# Editing a minibinder against a conjugal transfer protein

The target is a conjugal transfer protein from Pseudomonadota.

Target sequence: MRKPRTAKQQLAELVTRSNDDVFLPRDFTRASPDSAEYDTVLRAARALVREGMLVRLGYGVYARTRQSPITGKPMLTAPGGLEGAVRQALDKLKVVWQPGQAAQDYNSGRSTQIPVNASFRVANRFSRKISFRGKEVVFERSEV

Starting binder sequence: QPVELTEAEKEKAAKLLKRKAGEGNDDRYRRILNGLQGKSLAKIKAIFRTIYPKLWAKFVAWDKNQ

Predicted complex (target, then binder):
């Protein structure tokens, strides 16, 4: 007889089959944040992070990863890597954004220096720190 | 054990490795890596060796810098 799937196994299947590369807790469950179901699902997400199927980019923001077949290090599945994952995250959080100043300067040809960190200009009050493997994303505030 | 690709595998691999119009190297290599999900390193090497051997070293260098 087959054993019932655990919360971790169910979440792993959801992540594997998803068309998304970035997940918020509401993508994992519809349960209220106050509920035991919510806590169970978040524990499952943390287990997937320990196993290298997800990485936590910041508070409440998870990205799908796979292990490099060459180095063994986690690699983001999102098109565009960390920058692409951040765009998906900001869109899901409904944060209005533009490329940051360093990225705009490089993309326009005003600078030949490739930006060290991904940067985004955000119009909302957005305070989450986002990072991957020691690379922190820069969020510039917009007055508009 | 030697790894040989079937004709169907060769066709699929050729489509995977081919640069898409307007695609930069980073986008290309990430798309390729995603398409190789679940394959062993031996199979991955065989794919590059059979379809596009000159691309292998570039792909490895890219992967190591991620």
């Amino acid at each position: 007889m087959r054993k019932p799937r655990t919360a971790k196994q169910q979440l792993a299947e959801l992540v594997t089959r998803s068309n998304d590369d970035v997940f918020l807790p509401r993508d994992f469950t519809r349960a209220s944040p106050d509920s035991a179901e919510y806590d169970t699902v978040l524990r499952a997400a943390r287990a997937l992070v320990r196993e290298g199927m997800l990485v936590r980019l910041g508070y409440g923001v998870y990205a799908r990863t796979r292990q490099s077949p060459i180095t063994g290090k986690p690699m983001l599945t999102a098109p565009g890597g960390l920058e692409g994952a951040v765009r998906q995250a900001l869109d899901k959080l409904k944060v209005v954004w533009q490329p940051g100043q360093a990225a705009q300067d490089y993309n326009s040809g005003r600078s030949t220096q490739i930006p060290v960190n991904a940067s985004f200009r955000v119009a909302n009050r957005f305070s989450r720190k986002i990072s991957f493997r020691g690379k922190e994303v820069v969020f510039e505030r917009s007055e508009v | 054990q030697p790894v040989e690709l079937t004709e169907a595998e060769k066709e699929k691999a050729a489509k995977l490795l081919k640069r898409k119009a307007g695609e930069g190297n980073d986008d290309r290599y990430r798309r390729i890596l995603n398409g190789l999900q679940g394959k062993s390193l031996a199979k991955i090497k065989a794919i590059f060796r059979t379809i596009y051997p000159k691309l292998w070293a570039k792909f490895v260098a890219w992967d190591k810098n991620q």

All structures and binding effects described here are computed predictions, not measurements.

## 1. Asp63His

Binder edit Asp63His has a strongly negative predicted effect, so the starting design remains the parent sequence. In helix 4, Asp63 hydrogen-bonds to target Ser68 and rests against Ile70 and Met75. The mutant cannot be placed reliably on the target, leaving no new contacts to explain the drop in this background.

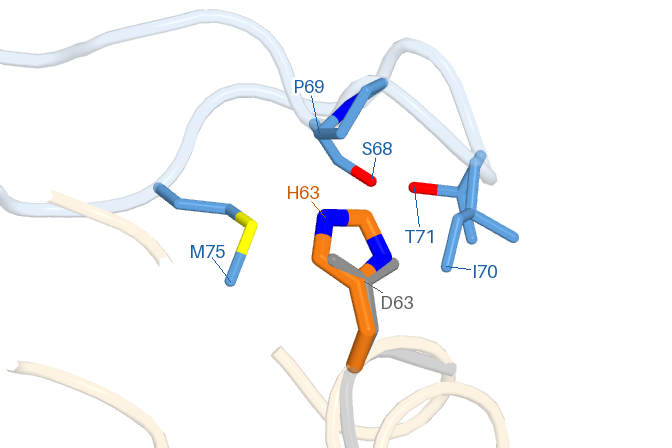
Asp63His laid onto the earlier design's pose, with the old side chain gray, the new one orange, and target Ser68, Ile70, Met75 and their neighbors blue. Here and below, any dashes link polar atoms that lie close in one sampled model; a bond that most other predictions lack is treated as absent in the text.

## 2. Phe59Trp

With Phe59Trp, computed binding goes up, and the mutant becomes the parent sequence. Phe59, in binder helix 4, touches target Ile70, whereas tryptophan reaches both Ile70 and Pro69. The larger ring plausibly covers more of this nonpolar loop. Binder Arg30 and Asn34 also gain contact with target Thr77.

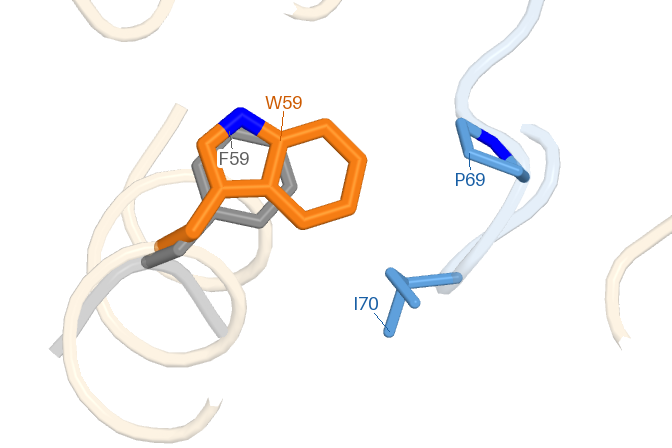
Phe59Trp beside target Pro69 and Ile70.

## 3. Gln66Asp

Gln66Asp comes out far behind in the prediction and is dropped. Gln66, the binder's last residue, lies against target Met75, and its backbone hydrogen-bonds to target Arg133. The mutant has no dependable bound model. A shorter, charged side chain may be a poor neighbor for methionine.

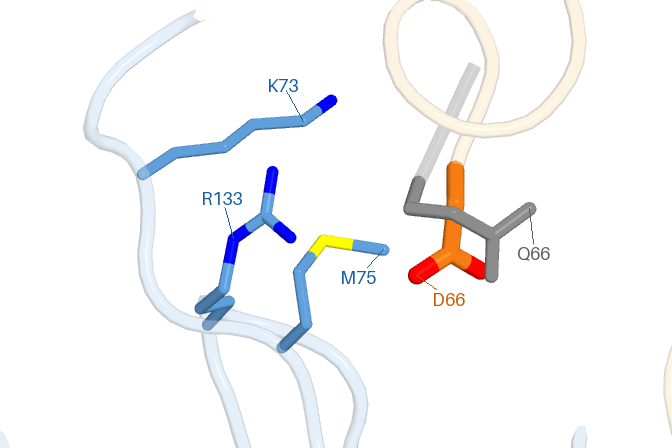
Gln66Asp with target Lys73, Met75 and Arg133.

## 4. Asn34Gln

The modelled interaction gets weaker with Asn34Gln, so the parent sequence stands. Asn34, in binder helix 2, touches target Thr77 and hydrogen-bonds to its backbone. Glutamine keeps the contact but loses the bond, probably because its extra methylene displaces the amide.

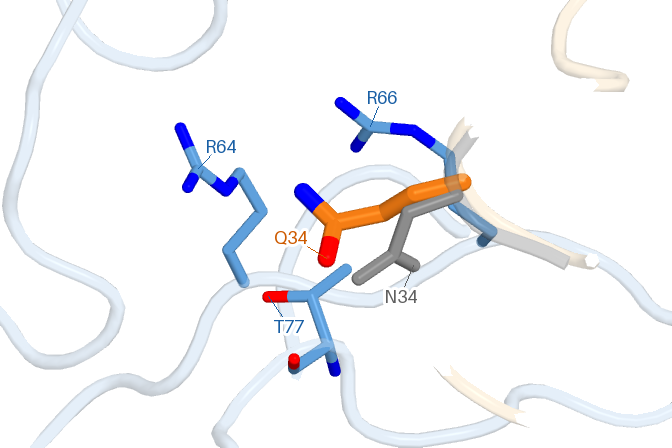
Asn34Gln near target Arg64, Arg66 and Thr77.

## 5. Asn34Asp

Asn34Asp is computed to be highly unfavorable and is not kept. The mutant's placement is uncertain. Aspartate matches asparagine in size but cannot donate a hydrogen bond, and it may leave an unsatisfied charge beside the backbone of target Thr77.

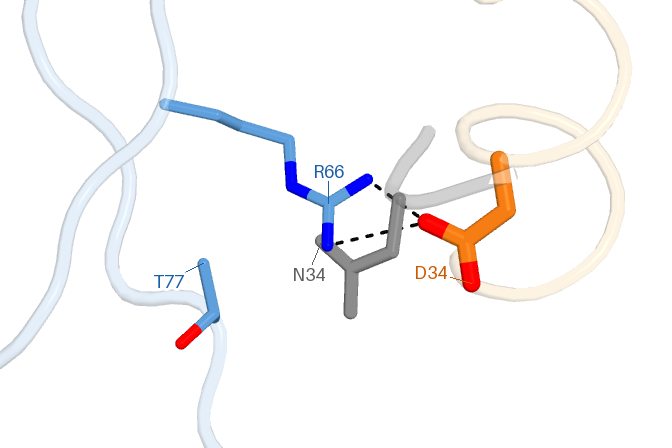
Asn34Asp next to target Arg66 and Thr77.

## 6. Asp26Thr

Computed binding goes down sharply with Asp26Thr, and the edit is discarded. Asp26, in binder helix 2, only grazes target Gly80 and Gly81, and the mutant yields no trustworthy complex. Such light contact does not explain so large a loss.

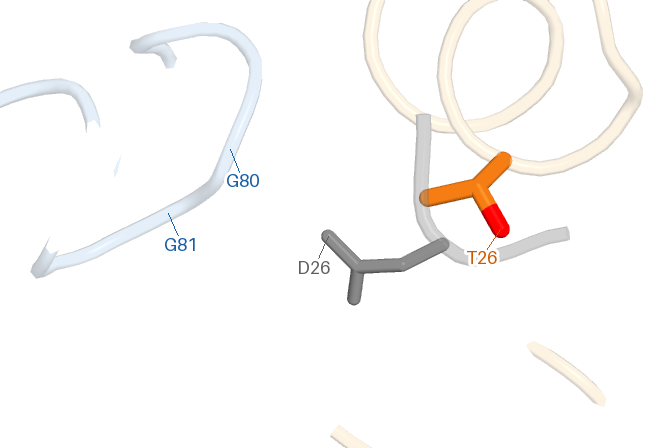
Asp26Thr opposite target Gly80 and Gly81.

## 7. Arg30Glu

For Arg30Glu, the predicted effect is strongly negative, and arginine stays. From binder helix 2, Arg30 hydrogen-bonds to the backbone of target Leu76 and lies along Thr77 and Gly81. No reliable arrangement emerges with glutamate, which is shorter, oppositely charged and presumably unable to satisfy a backbone carbonyl.

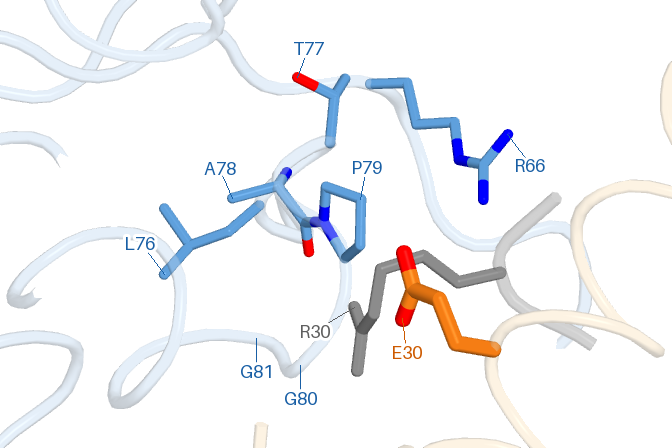
Arg30Glu with target Arg66 and the stretch from Leu76 to Gly81.

## 8. Asp26Phe

Asp26Phe makes the modelled interaction much weaker and is set aside. Aspartate's marginal contact with target Gly80 and Gly81 again explains little, and the mutant's position is unresolved. Since both a small and a large neutral replacement fare badly, the carboxylate may matter, perhaps by stabilizing the binder's own helix.

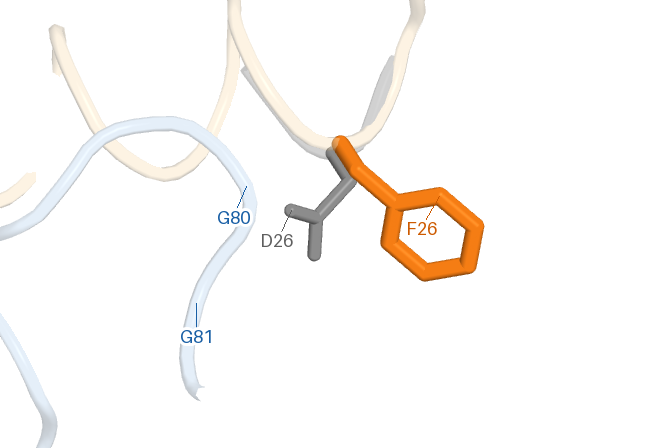
Asp26Phe laid onto the earlier design's pose, near target Gly80 and Gly81.

## 9. Arg30His

The Arg30His mutant falls far behind in the prediction, leaving the parent sequence unchanged. It cannot be positioned with any certainty. Histidine can donate a hydrogen bond, but it probably lacks the reach and steady positive charge that suit arginine to the backbone around target Leu76.

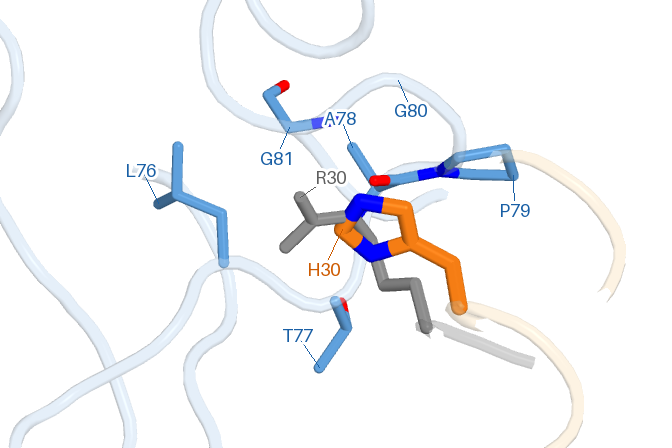
Arg30His alongside target residues Leu76 to Gly81.

## 10. Asp63His

Made on the parent sequence carrying Trp59, Asp63His is computed to be favorable and is carried forward. Histidine preserves the hydrogen bond to target Ser68 and the contacts with Ile70 and Met75, while also fitting against Ser68 and Pro69. Binder Trp56 now touches target Ile70, though binder Arg30, Leu33 and Lys64 lose contact with target Gly81, Pro69 and Ile70, respectively.

This mutant differs from the first only at position 59, so the edit's effect appears to depend on that neighbor, about one helical turn away.

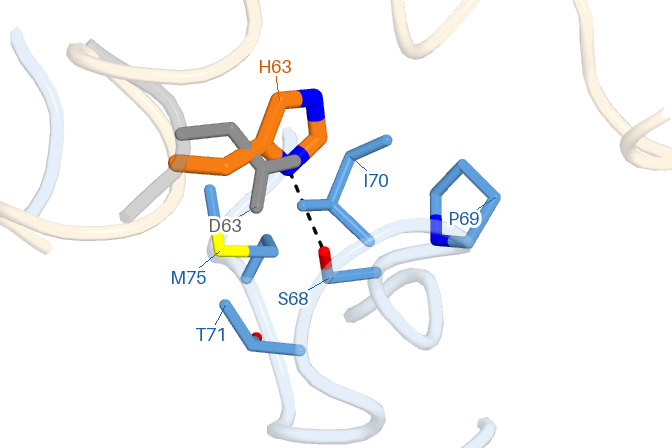
Asp63His among target Ser68, Pro69, Ile70, Thr71 and Met75.

## 11. His63Val

His63Val sends computed binding steeply down, so histidine is retained. Valine still meets target Ile70 and Met75, but it loses Ser68, including the hydrogen bond, and Pro69. Hydrogen bonds from binder Arg30, Asn34 and Gln37 also disappear, although Leu33 and Lys64 regain their earlier contacts. A polar link to target Ser68 may help align the wider interface.

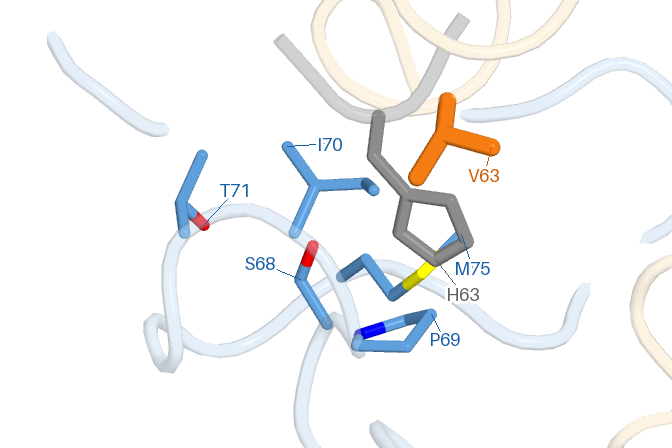
His63Val facing target Ser68, Pro69, Ile70 and Met75.

## 12. Gln37Asp

Gln37Asp leaves predicted binding about the same and is not adopted. Gln37, in a binder loop, touches and hydrogen-bonds to target Arg66, while aspartate forms a salt bridge with it. Binder Arg30 regains target Gly81, and binder His63 loses target Met75. The cost of stripping water from the paired charges may offset their attraction.

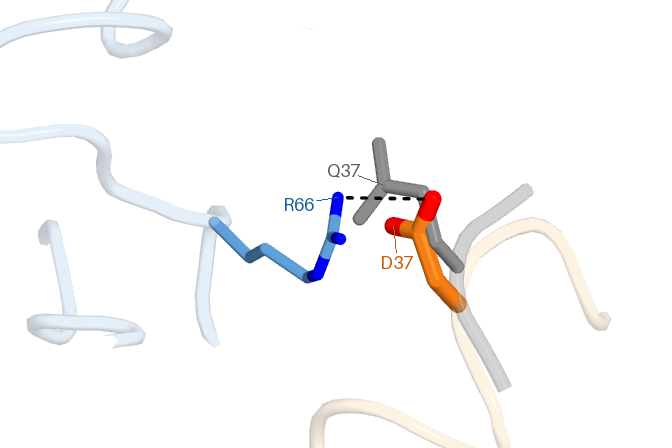
Gln37Asp beside target Arg66.

## 13. Leu33Phe/Asn34Leu/Lys64Thr

Leu33Phe/Asn34Leu/Lys64Thr comes out ahead in the prediction and becomes the parent sequence. In binder helix 2, Leu33 touches only target Met75, whereas phenylalanine also spans Arg66, Gln67, Ser68 and Pro69. Binder Leu34 stays against target Thr77 without asparagine's hydrogen bond. In helix 4, Lys64 skims target Ile70 and Thr71, and threonine skims only Thr71.

Elsewhere, binder Gln37 loses its hydrogen bond to target Arg66, and binder Trp59 and His63 lose contact with target Pro69. The broad phenylalanine contact could outweigh these losses, but no single edit can be credited.

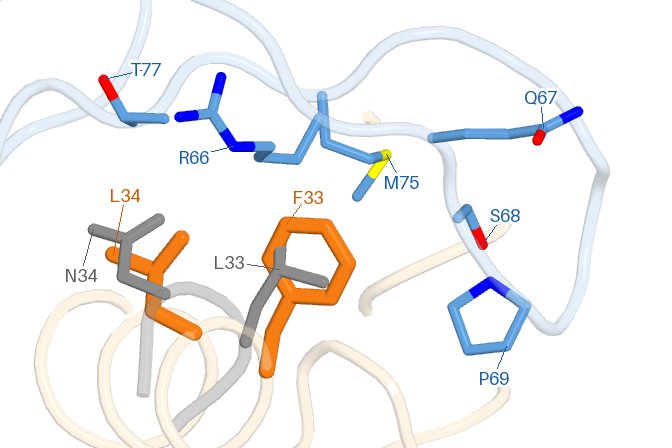
Leu33Phe/Asn34Leu with target Arg66 to Pro69, Met75 and Thr77.

## 14. Phe33Ile

The predicted effect of Phe33Ile is negative, and phenylalanine stays. Isoleucine keeps target Arg66 and Met75 but gives up Gln67, Ser68 and Pro69, suggesting that a flat ring covers this surface better than a branched chain. Binder His63 also loses target Met75. New contacts from binder Asp27 and Arg30 to the target's Pro79 to Gly81 loop apparently do not compensate.

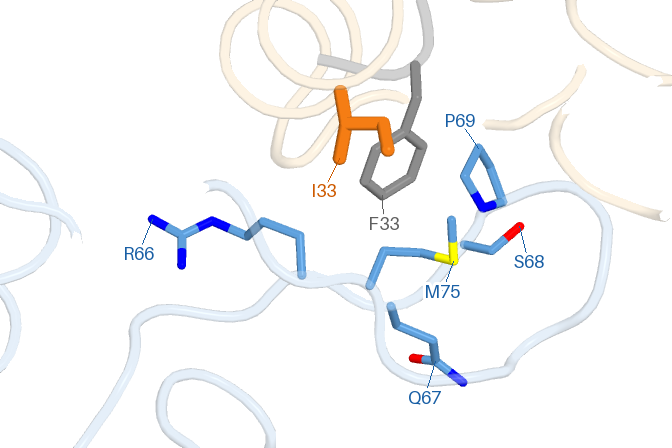
Phe33Ile against target Arg66 to Pro69 and Met75.

## 15. Phe33Glu/His63Val/Thr64Arg

With Phe33Glu/His63Val/Thr64Arg, the modelled interaction gets far weaker, and none of the edits is kept. There is no credible bound structure. The mutant replaces the ring spanning target Arg66 to Pro69 with a charge, removes the hydrogen-bond partner of target Ser68, and adds arginine near target Thr71. His63Val alone is damaging in an earlier background, but its share here is unknown.

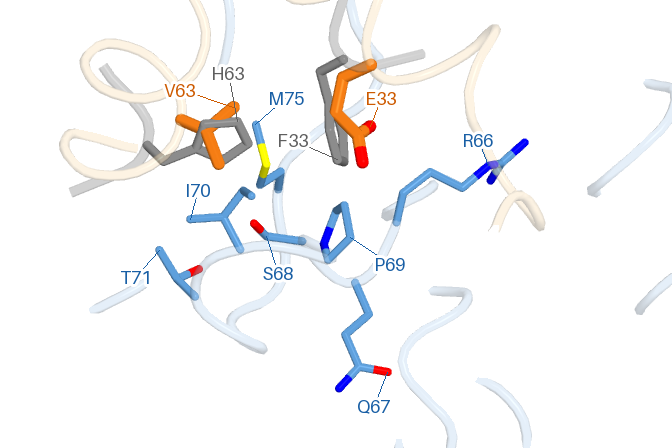
Phe33Glu/His63Val with target Arg66 to Thr71 and Met75.

## 16. Phe33Trp

Computed binding is essentially unchanged by Phe33Trp, so the parent sequence is kept. Like phenylalanine, tryptophan touches target Arg66, Pro69 and Met75. It loses Ser68, reaches Leu76 and Thr77, and hydrogen-bonds to the target backbone at Gln67. Either aromatic ring seems adequate here.

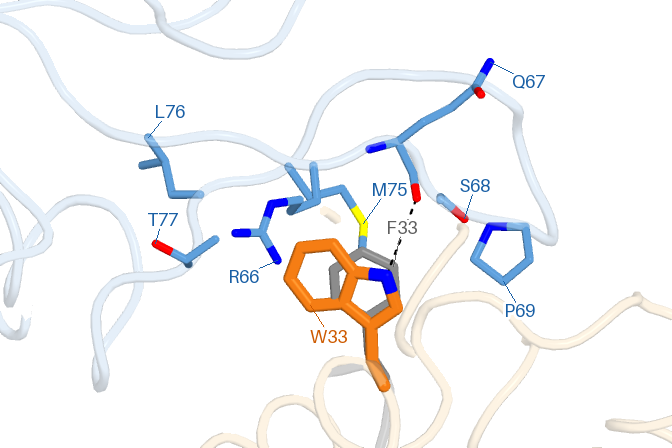
Phe33Trp beside target Arg66 to Pro69 and Met75 to Thr77.

## Final design

The best design is mutant 13, which carries Leu33Phe/Asn34Leu/Phe59Trp/Asp63His/Lys64Thr relative to the start. It comes out far ahead of the starting design in the prediction, with a confidently modelled interface.

Final binder sequence: QPVELTEAEKEKAAKLLKRKAGEGNDDRYRRIFLGLQGKSLAKIKAIFRTIYPKLWAKWVAWHTNQ

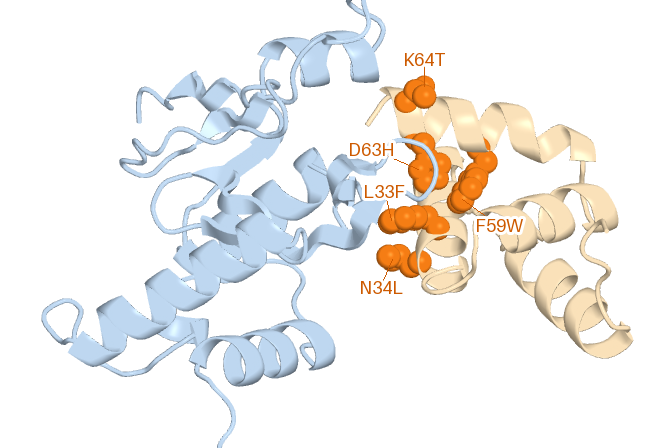
The whole final complex, with the target pale blue, the binder pale orange and side chains that differ from the start as orange spheres.

## What this target wants from a binder

The predictions favor aromatic and nonpolar cover for target Pro69, Ile70 and Met75. Binder position 33 does well with phenylalanine or tryptophan, and position 59 prefers tryptophan to phenylalanine. Binder Ile44, Trp56, Val60 and Trp62 complete this surface, though they are untested.

They also favor hydrogen bonds from binder Arg30 to the target backbone at Leu76 and Ala78, and from binder position 63 to target Ser68. Histidine is preferred at 63 alongside Trp59, but not alongside Phe59. Binder position 37 accepts glutamine or aspartate against target Arg66. Leucine fits at binder position 34, against target Thr77, although it is tested only in combination.

On the binder, the predictions argue against acidic residues at 30, 34 and 66, histidine at 30, isoleucine at 33, glutamine at 34 and valine at 63. They also favor keeping Asp26, despite its faint contact with the target.